A nanobody against a CGNR zinc finger protein

Let us begin with a glutamate. It sits beside a histidine, in a loop between two cysteines of our target, a zinc finger CGNR domain-containing protein, and it presents its negative charge to a nanobody. Every structure and binding outcome I describe is a computed prediction, with nothing measured in an experiment.

Here is the target: MVTPMRGPPHSIPSGMPDPRPHLGEPLALDLLNTRWNSDGPQDLLTDTTGLDIWLTSAGLAGRATADEATRAAVLAARDAIHDVVRTDDPRARAALNAVLAHGRIRRTLTESGPAAEPEVADPAWLPAWLAAANLLDLLAAAPDRIRQCAHEECVLFFYDTSKNGTRRWHSMATCGNRAKAARHYAKKS

And here is the starting nanobody: QVQLVESGGGLVQAGGSLRLSCGASGTISYINVMGWYRQASGKQRELVASITVQRVTEYADSVKGRFTISRDNAKNTVYLQMNSLKPEDTAVYYCKAKETDGWWAYHYWGQGTQVTVSS

Predicted structure:
Amino acid sequence: MVTPMRGPPHSIPSGMPDPRPHLGEPLALDLLNTRWNSDGPQDLLTDTTGLDIWLTSAGLAGRATADEATRAAVLAARDAIHDVVRTDDPRARAALNAVLAHGRIRRTLTESGPAAEPEVADPAWLPAWLAAANLLDLLAAAPDRIRQCAHEECVLFFYDTSKNGTRRWHSMATCGNRAKAARHYAKKS
Amino acid sequence: QVQLVESGGGLVQAGGSLRLSCGASGTISYINVMGWYRQASGKQRELVASITVQRVTEYADSVKGRFTISRDNAKNTVYLQMNSLKPEDTAVYYCKAKETDGWWAYHYWGQGTQVTVSS
Repeated sequence: MVTPMRGPPHSIPSGMPDPRPHLGEPLALDLLNTRWNSDGPQDLLTDTTGLDIWLTSAGLAGRATADEATRAAVLAARDAIHDVVRTDDPRARAALNAVLAHGRIRRTLTESGPAAEPEVADPAWLPAWLAAANLLDLLAAAPDRIRQCAHEECVLFFYDTSKNGTRRWHSMATCGNRAKAARHYAKKS
Repeated sequence: QVQLVESGGGLVQAGGSLRLSCGASGTISYINVMGWYRQASGKQRELVASITVQRVTEYADSVKGRFTISRDNAKNTVYLQMNSLKPEDTAVYYCKAKETDGWWAYHYWGQGTQVTVSS
């Protein structure tokens, strides 16, 4: 159930804290982590207030407007990214490519050297495009390090930057230690 | 709905080997983790080994070096190669799978397969 916004958008308090349990992942995975479970399903992107929080946390607040057009584009990217990281289905690739089609990279040579700049004509698609492009960067660098937390009740994603590439949990202090403590006892259904 | 079916259990002499298999079928979304648990008579069920879709593994201390877990993602099938078996490995072995969607983790168990190691 989506709670309607009260009053005009300008009445929303600036700088509301981000309620998510895990921050700091690359943009594509940070976008996936706008959904989590805490006494039931949580979705930061249910409305434009939550979108504003996400854009601020992602460093995009000055580059995008938290409106319904932007929310719809970001949701499309979230779904496409989610499907790509979970499947090898051509439809998942097509959905991601549909998001990527909203922009391009312009390459230039500046006084300080080579530069590459995103060009996204429809500004509603800029955050969505950036998240989808970030996924391509992760896939090009180390696709096997894009992981979902192995803790039994966790759905969060992380990029494994550990030296040995053997992380199973998004946080050892929370999910890792709980998993070790629980493995002597099978969970009931 | 996911169903898990184990196979490969049986009676084996100490020092011998067995290979367990567990296939997942039904309506499958994304099986993030597959693994093996065991329950000896009169004891609580304990983790033996688990493996993620990226093949990151975890083993109980009692089986490290003797057991190897592996996974065929295309078939949604997990295997447990059990070498150097000891009588203390005697138990019912259960397959477990963690399936996820966007918010939920769902857990499925097989019906179990008996492994008996005679001295």

Numbering runs sequentially along each chain, without an antibody scheme. Our glutamate is target E152, which meets binder Y37, K96, K98 and H107. Nearby, binder N32 and T100 rest against target Q148. In CDR1, S29 and Y30 contact target R86, while CDR2 faces target R147 and R168. In CDR3, W103 and W104 lie against the target stretch from R35 to Q42.

Trial 1 is W104Y. Judged against the starting design, it confers improved predicted binding. The CDR3 tryptophan lies against target N37 and P41, whereas the tyrosine keeps only P41. A smaller aromatic ring may sit more comfortably on the proline, though the contacts alone don't explain the gain. We carry Y104 forward.

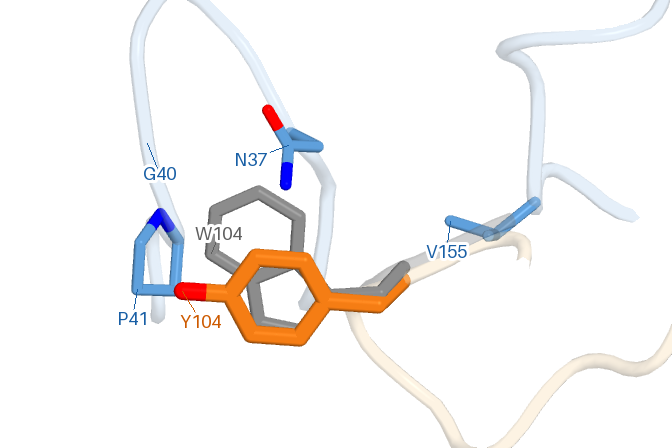
W104Y is shown with target N37, G40, P41 and V155, with the old side chain gray, the new one orange and target residues blue. Here and below, any dashes link polar atoms that lie close in one sampled model; a bond that most other predictions lack is treated as absent in the text.

Following G102Y in trial 2, the nanobody is predicted to bind more strongly. This CDR3 glycine only grazes target R35, H82 and V155, while tyrosine settles against R35 and H82. Next door, binder W103 gains contact with target W36 and loses D43. I infer that the ring fills unused space, with the flat groups of arginine and histidine as suitable partners. Y102 stays.

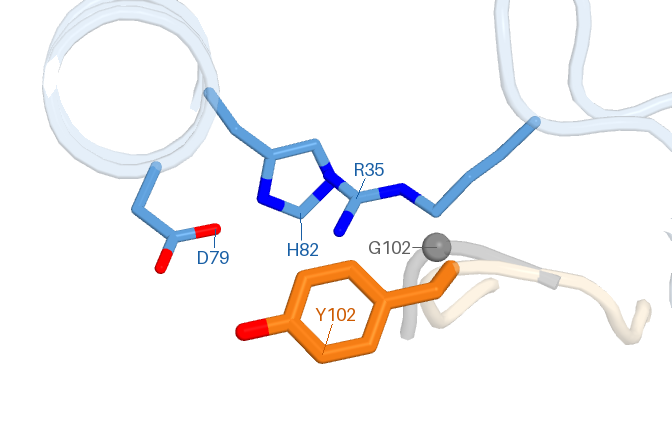
G102Y is shown with target R35, D79 and H82.

Trial 3 is S29Y, which I read as a predicted loss for binding. The CDR1 serine hydrogen bonds to target R86, and tyrosine hardly engages that arginine. The cost could come from the missing bond or from accommodating a bulky ring, and this swap alone can't tell us which. We keep S29.

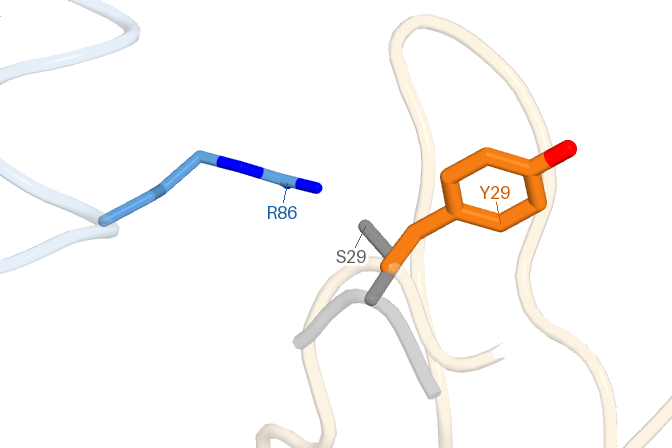
S29Y is shown beside target R86.

With S29T and Y30Q in trial 4, computed affinity turns out lower. Threonine rests on target R86 without serine's hydrogen bond. At binder position 30, the ring's contact with R86 gives way to a hydrogen bond between backbones. That may be a poor exchange, but we can't divide the blame, and neither swap is kept.

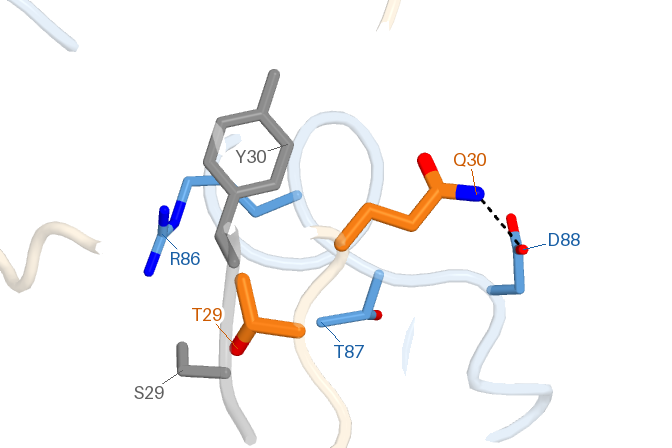
S29T and Y30Q appear with target R86, T87 and D88, with the old binder laid onto the new pose.

If we make Y30R, as in trial 5, the best design so far is expected to be roughly matched. Where tyrosine leans on target R86, arginine hydrogen bonds to the backbones of target V84, V85 and T87, touches T87 and forms a salt bridge with D88. Its backbone also bonds to that of R86. Why no gain? Perhaps ordering a flexible, charged side chain and stripping away its water cancels the benefit. Y30 remains.

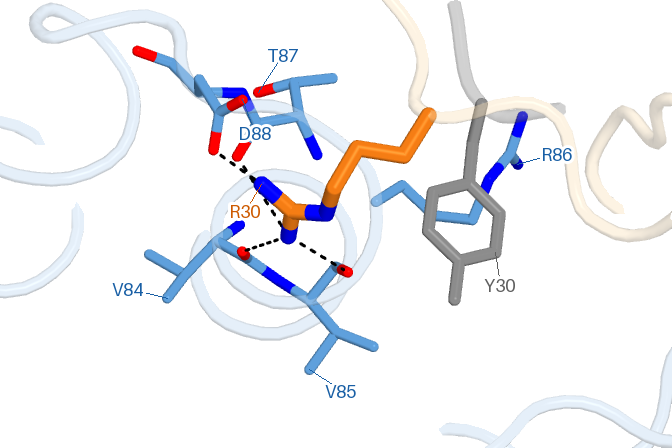
Y30R appears with target V84 through D88, with the old binder overlaid on the new pose.

Trial 6 is I51L, and against the best design so far it confers essentially no change in modelled binding. Both side chains only brush target R168, so this CDR2 position seems to offer the target little either way. We stay with I51.

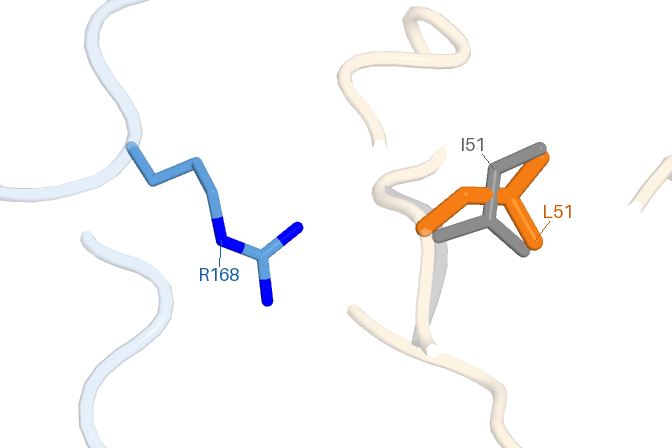
I51L is shown beside target R168.

Following Y30F and K98E in trial 7, the nanobody is predicted to bind far more weakly. No reliable bound arrangement emerges, so we can only reason from the old contacts. Binder Y30 rests on target R86, and phenylalanine retains a ring. K98, in CDR3, hydrogen bonds to the backbones of target C149, H151 and C154 and lies against E152. Glutamate cannot donate those bonds and would put like charges together. I suspect K98E, although it isn't tested alone. Both swaps are dropped.

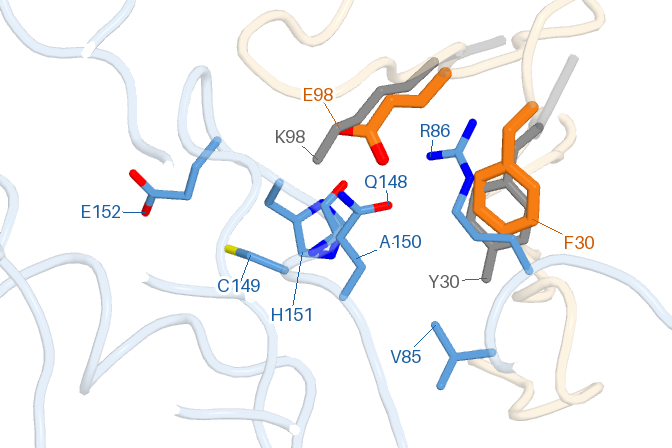
Y30F and K98E are shown with target V85, R86 and Q148 through E152.

Trial 8 is N32K, and I see it as a large predicted loss. The CDR1 asparagine fits against target Q148 and hydrogen bonds to the backbone of C149. With lysine, the nanobody's placement becomes uncertain. A long, charged side chain plausibly doesn't suit a spot occupied by a short, neutral amide. N32 stays.

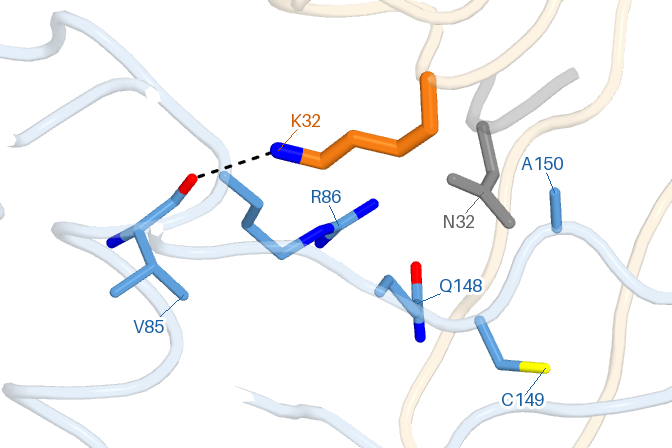
N32K is shown with target V85, R86, Q148, C149 and A150.

After H107Y in trial 9, predicted affinity comes out lower. The CDR3 histidine hydrogen bonds to both the backbone and the side chain of target E152. Tyrosine still touches the glutamate but makes neither bond, and binder W103 loses contact with target W36. The longer side chain probably puts its polar group out of position. We keep H107.

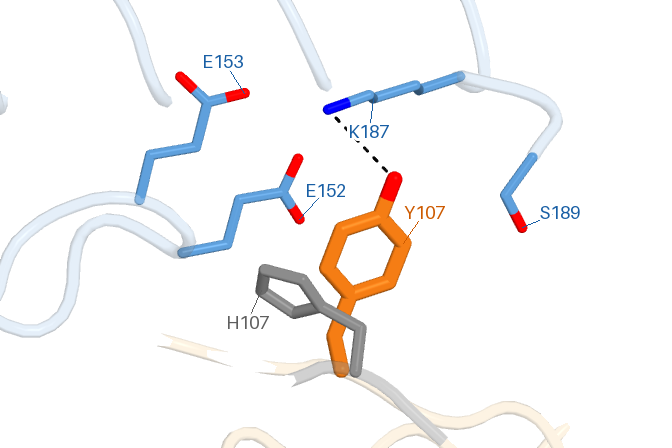
H107Y is shown with target E152, E153, K187 and S189.

If Y30I and A105N go ahead, as in trial 10, the best design so far is expected to remain much the better binder. Isoleucine keeps contact with target R86, adds T87, and bonds to R86 through its backbone. In CDR3, alanine's contact with target E153 gives way to asparagine's hydrogen bonds to the backbones of E152 and C154, and binder W103 regains target D43. However, target Q148 loses its packing with binder N32 and its hydrogen bond with T100. That disturbance may outweigh the additions, whichever swap causes it. Neither is kept.

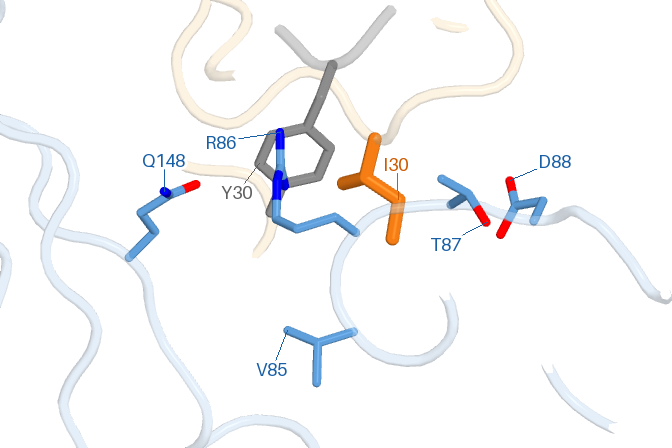
Y30I is shown with target V85 through D88 and Q148.

Trial 11 is S29G, which leaves predicted binding about level with the best design so far. Glycine gives up the hydrogen bond to target R86 and makes no lasting contact. That bond therefore looks dispensable, and bulk becomes the likelier explanation for S29Y. We continue with S29.

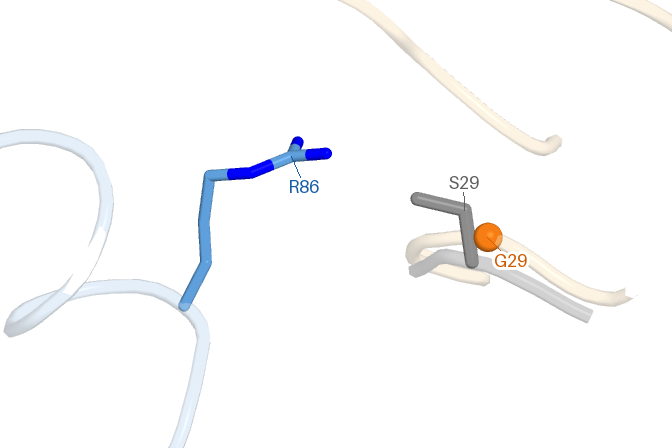
S29G is shown beside target R86.

Following N32Q and S50W in trial 12, the modelled nanobody binds far more weakly. Glutamine preserves asparagine's contacts with target Q148 and C149 and adds a bond to the Q148 backbone. In CDR2, serine's hydrogen bond to target R168 is replaced by tryptophan pressing on A150 and R168, and binder V56 loses its backbone bond to R168. Crowding around that arginine is my guess, but the swaps aren't separated. Both are set aside.

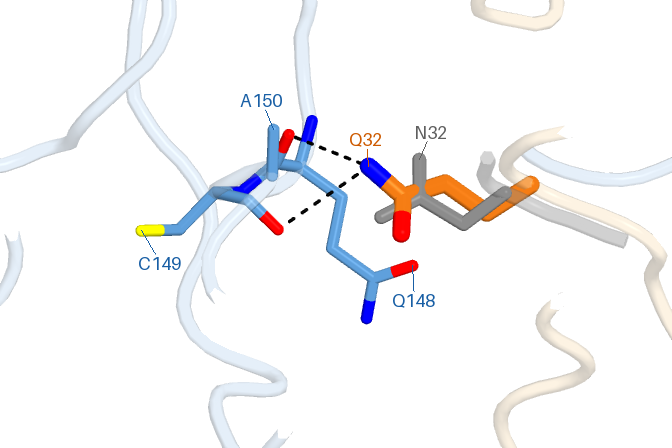
N32Q is shown with target Q148, C149 and A150.

Trial 13 pairs Y30E with D101E, and the prediction amounts to a large loss for binding. Beforehand, binder Y30 lies on target R86, and D101 in CDR3 only skims R86 and V155. Afterwards, the complex is too uncertain to read, so the cause stays open. An acid near an arginine evidently guarantees nothing. We keep neither swap.

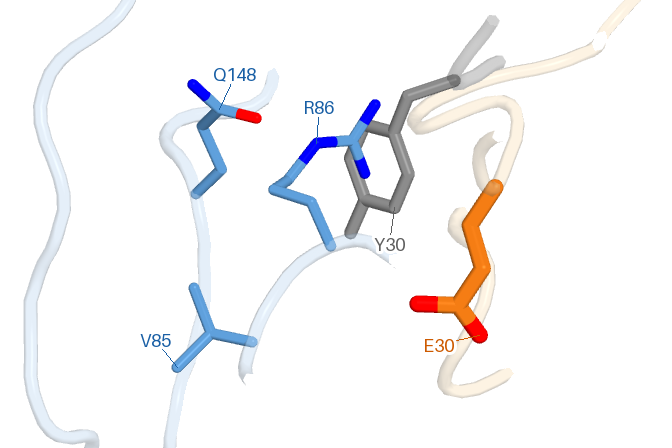
Y30E is shown with target V85, R86 and Q148.

With V56I and H107N in trial 14, computed affinity turns out higher. In CDR2, isoleucine keeps valine's contacts with target T166 and R168, including the backbone hydrogen bond, and also reaches R147, perhaps because its extra carbon suits arginine's nonpolar stem. Asparagine stays against target E152, losing histidine's bond to the side chain but keeping the one to the backbone, which tyrosine lacks. Binder K98 gains packing against target H151, while W103 loses target W36. Neither swap can claim sole credit, and both go forward.

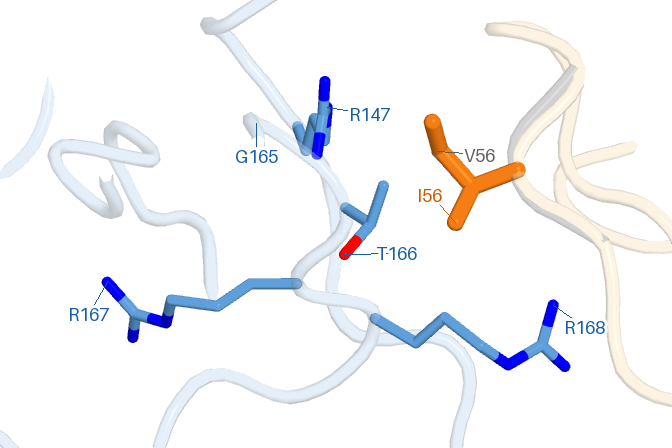
V56I is shown with target R147 and G165 through R168.

If we make T100P, as in trial 15, the best design so far is predicted to stay the better binder. The CDR3 threonine hydrogen bonds to target Q148 and nestles against Q148 and V155. Proline retains a backbone bond to target R86 and still touches Q148, but loses the Q148 bond and the V155 contact. Binder N32 also trades its packing on Q148 for a bond to that residue's backbone. The missing hydroxyl or a stiffer loop could be responsible. T100 stays.

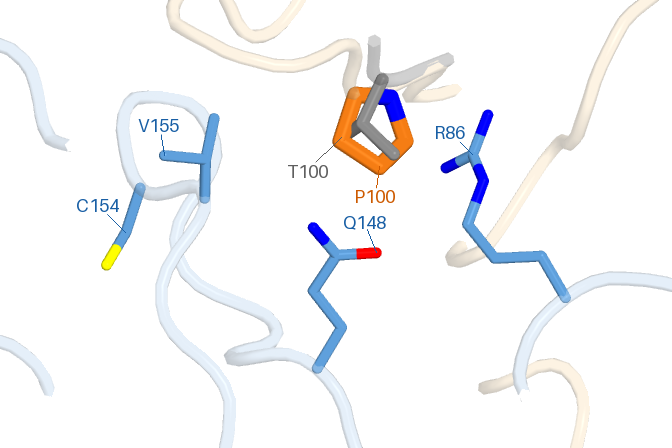
T100P is shown with target R86, Q148, C154 and V155.

The best design overall thus carries V56I, G102Y, W104Y and H107N. It is predicted to bind far better than the start, with a confidently modelled interface.

Here is its sequence: QVQLVESGGGLVQAGGSLRLSCGASGTISYINVMGWYRQASGKQRELVASITVQRITEYADSVKGRFTISRDNAKNTVYLQMNSLKPEDTAVYYCKAKETDYWYAYNYWGQGTQVTVSS

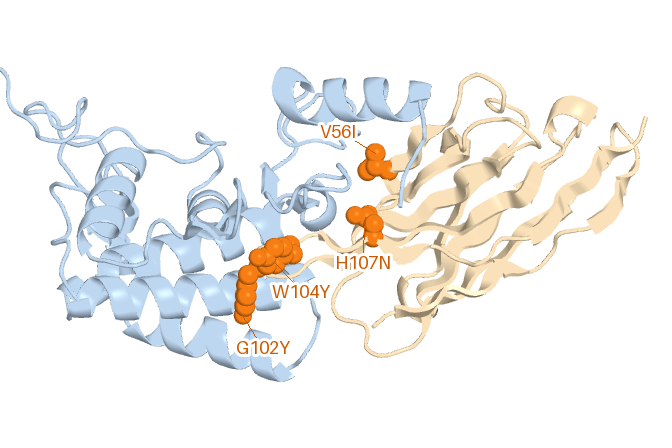
The whole final complex shows the target in pale blue, the binder in pale orange, and side chains that differ from the start as orange spheres.

So what does this target want? The predictions favor tyrosine at binder position 102, against target R35 and H82, and at 104, against target P41, with W103 between them. Around the target's E152 loop, they favor positive charge and hydrogen bond donors, supplied by binder K96, K98 and N107. At target Q148, they favor compact polar partners, binder N32 and T100. The preferred CDR2 sets hydrophobic I56, small polar S50 and acidic E58 against target R168, although E58, like K96 and W103, is never varied.

Binder position 29 appears best kept small, and position 30 accepts tyrosine or arginine. The predictions discourage lysine at 32, proline at 100 and tyrosine at 29 or 107. Less certainly, since the evidence comes from paired swaps, they also discourage an acid at 98 and a bulky ring at 50.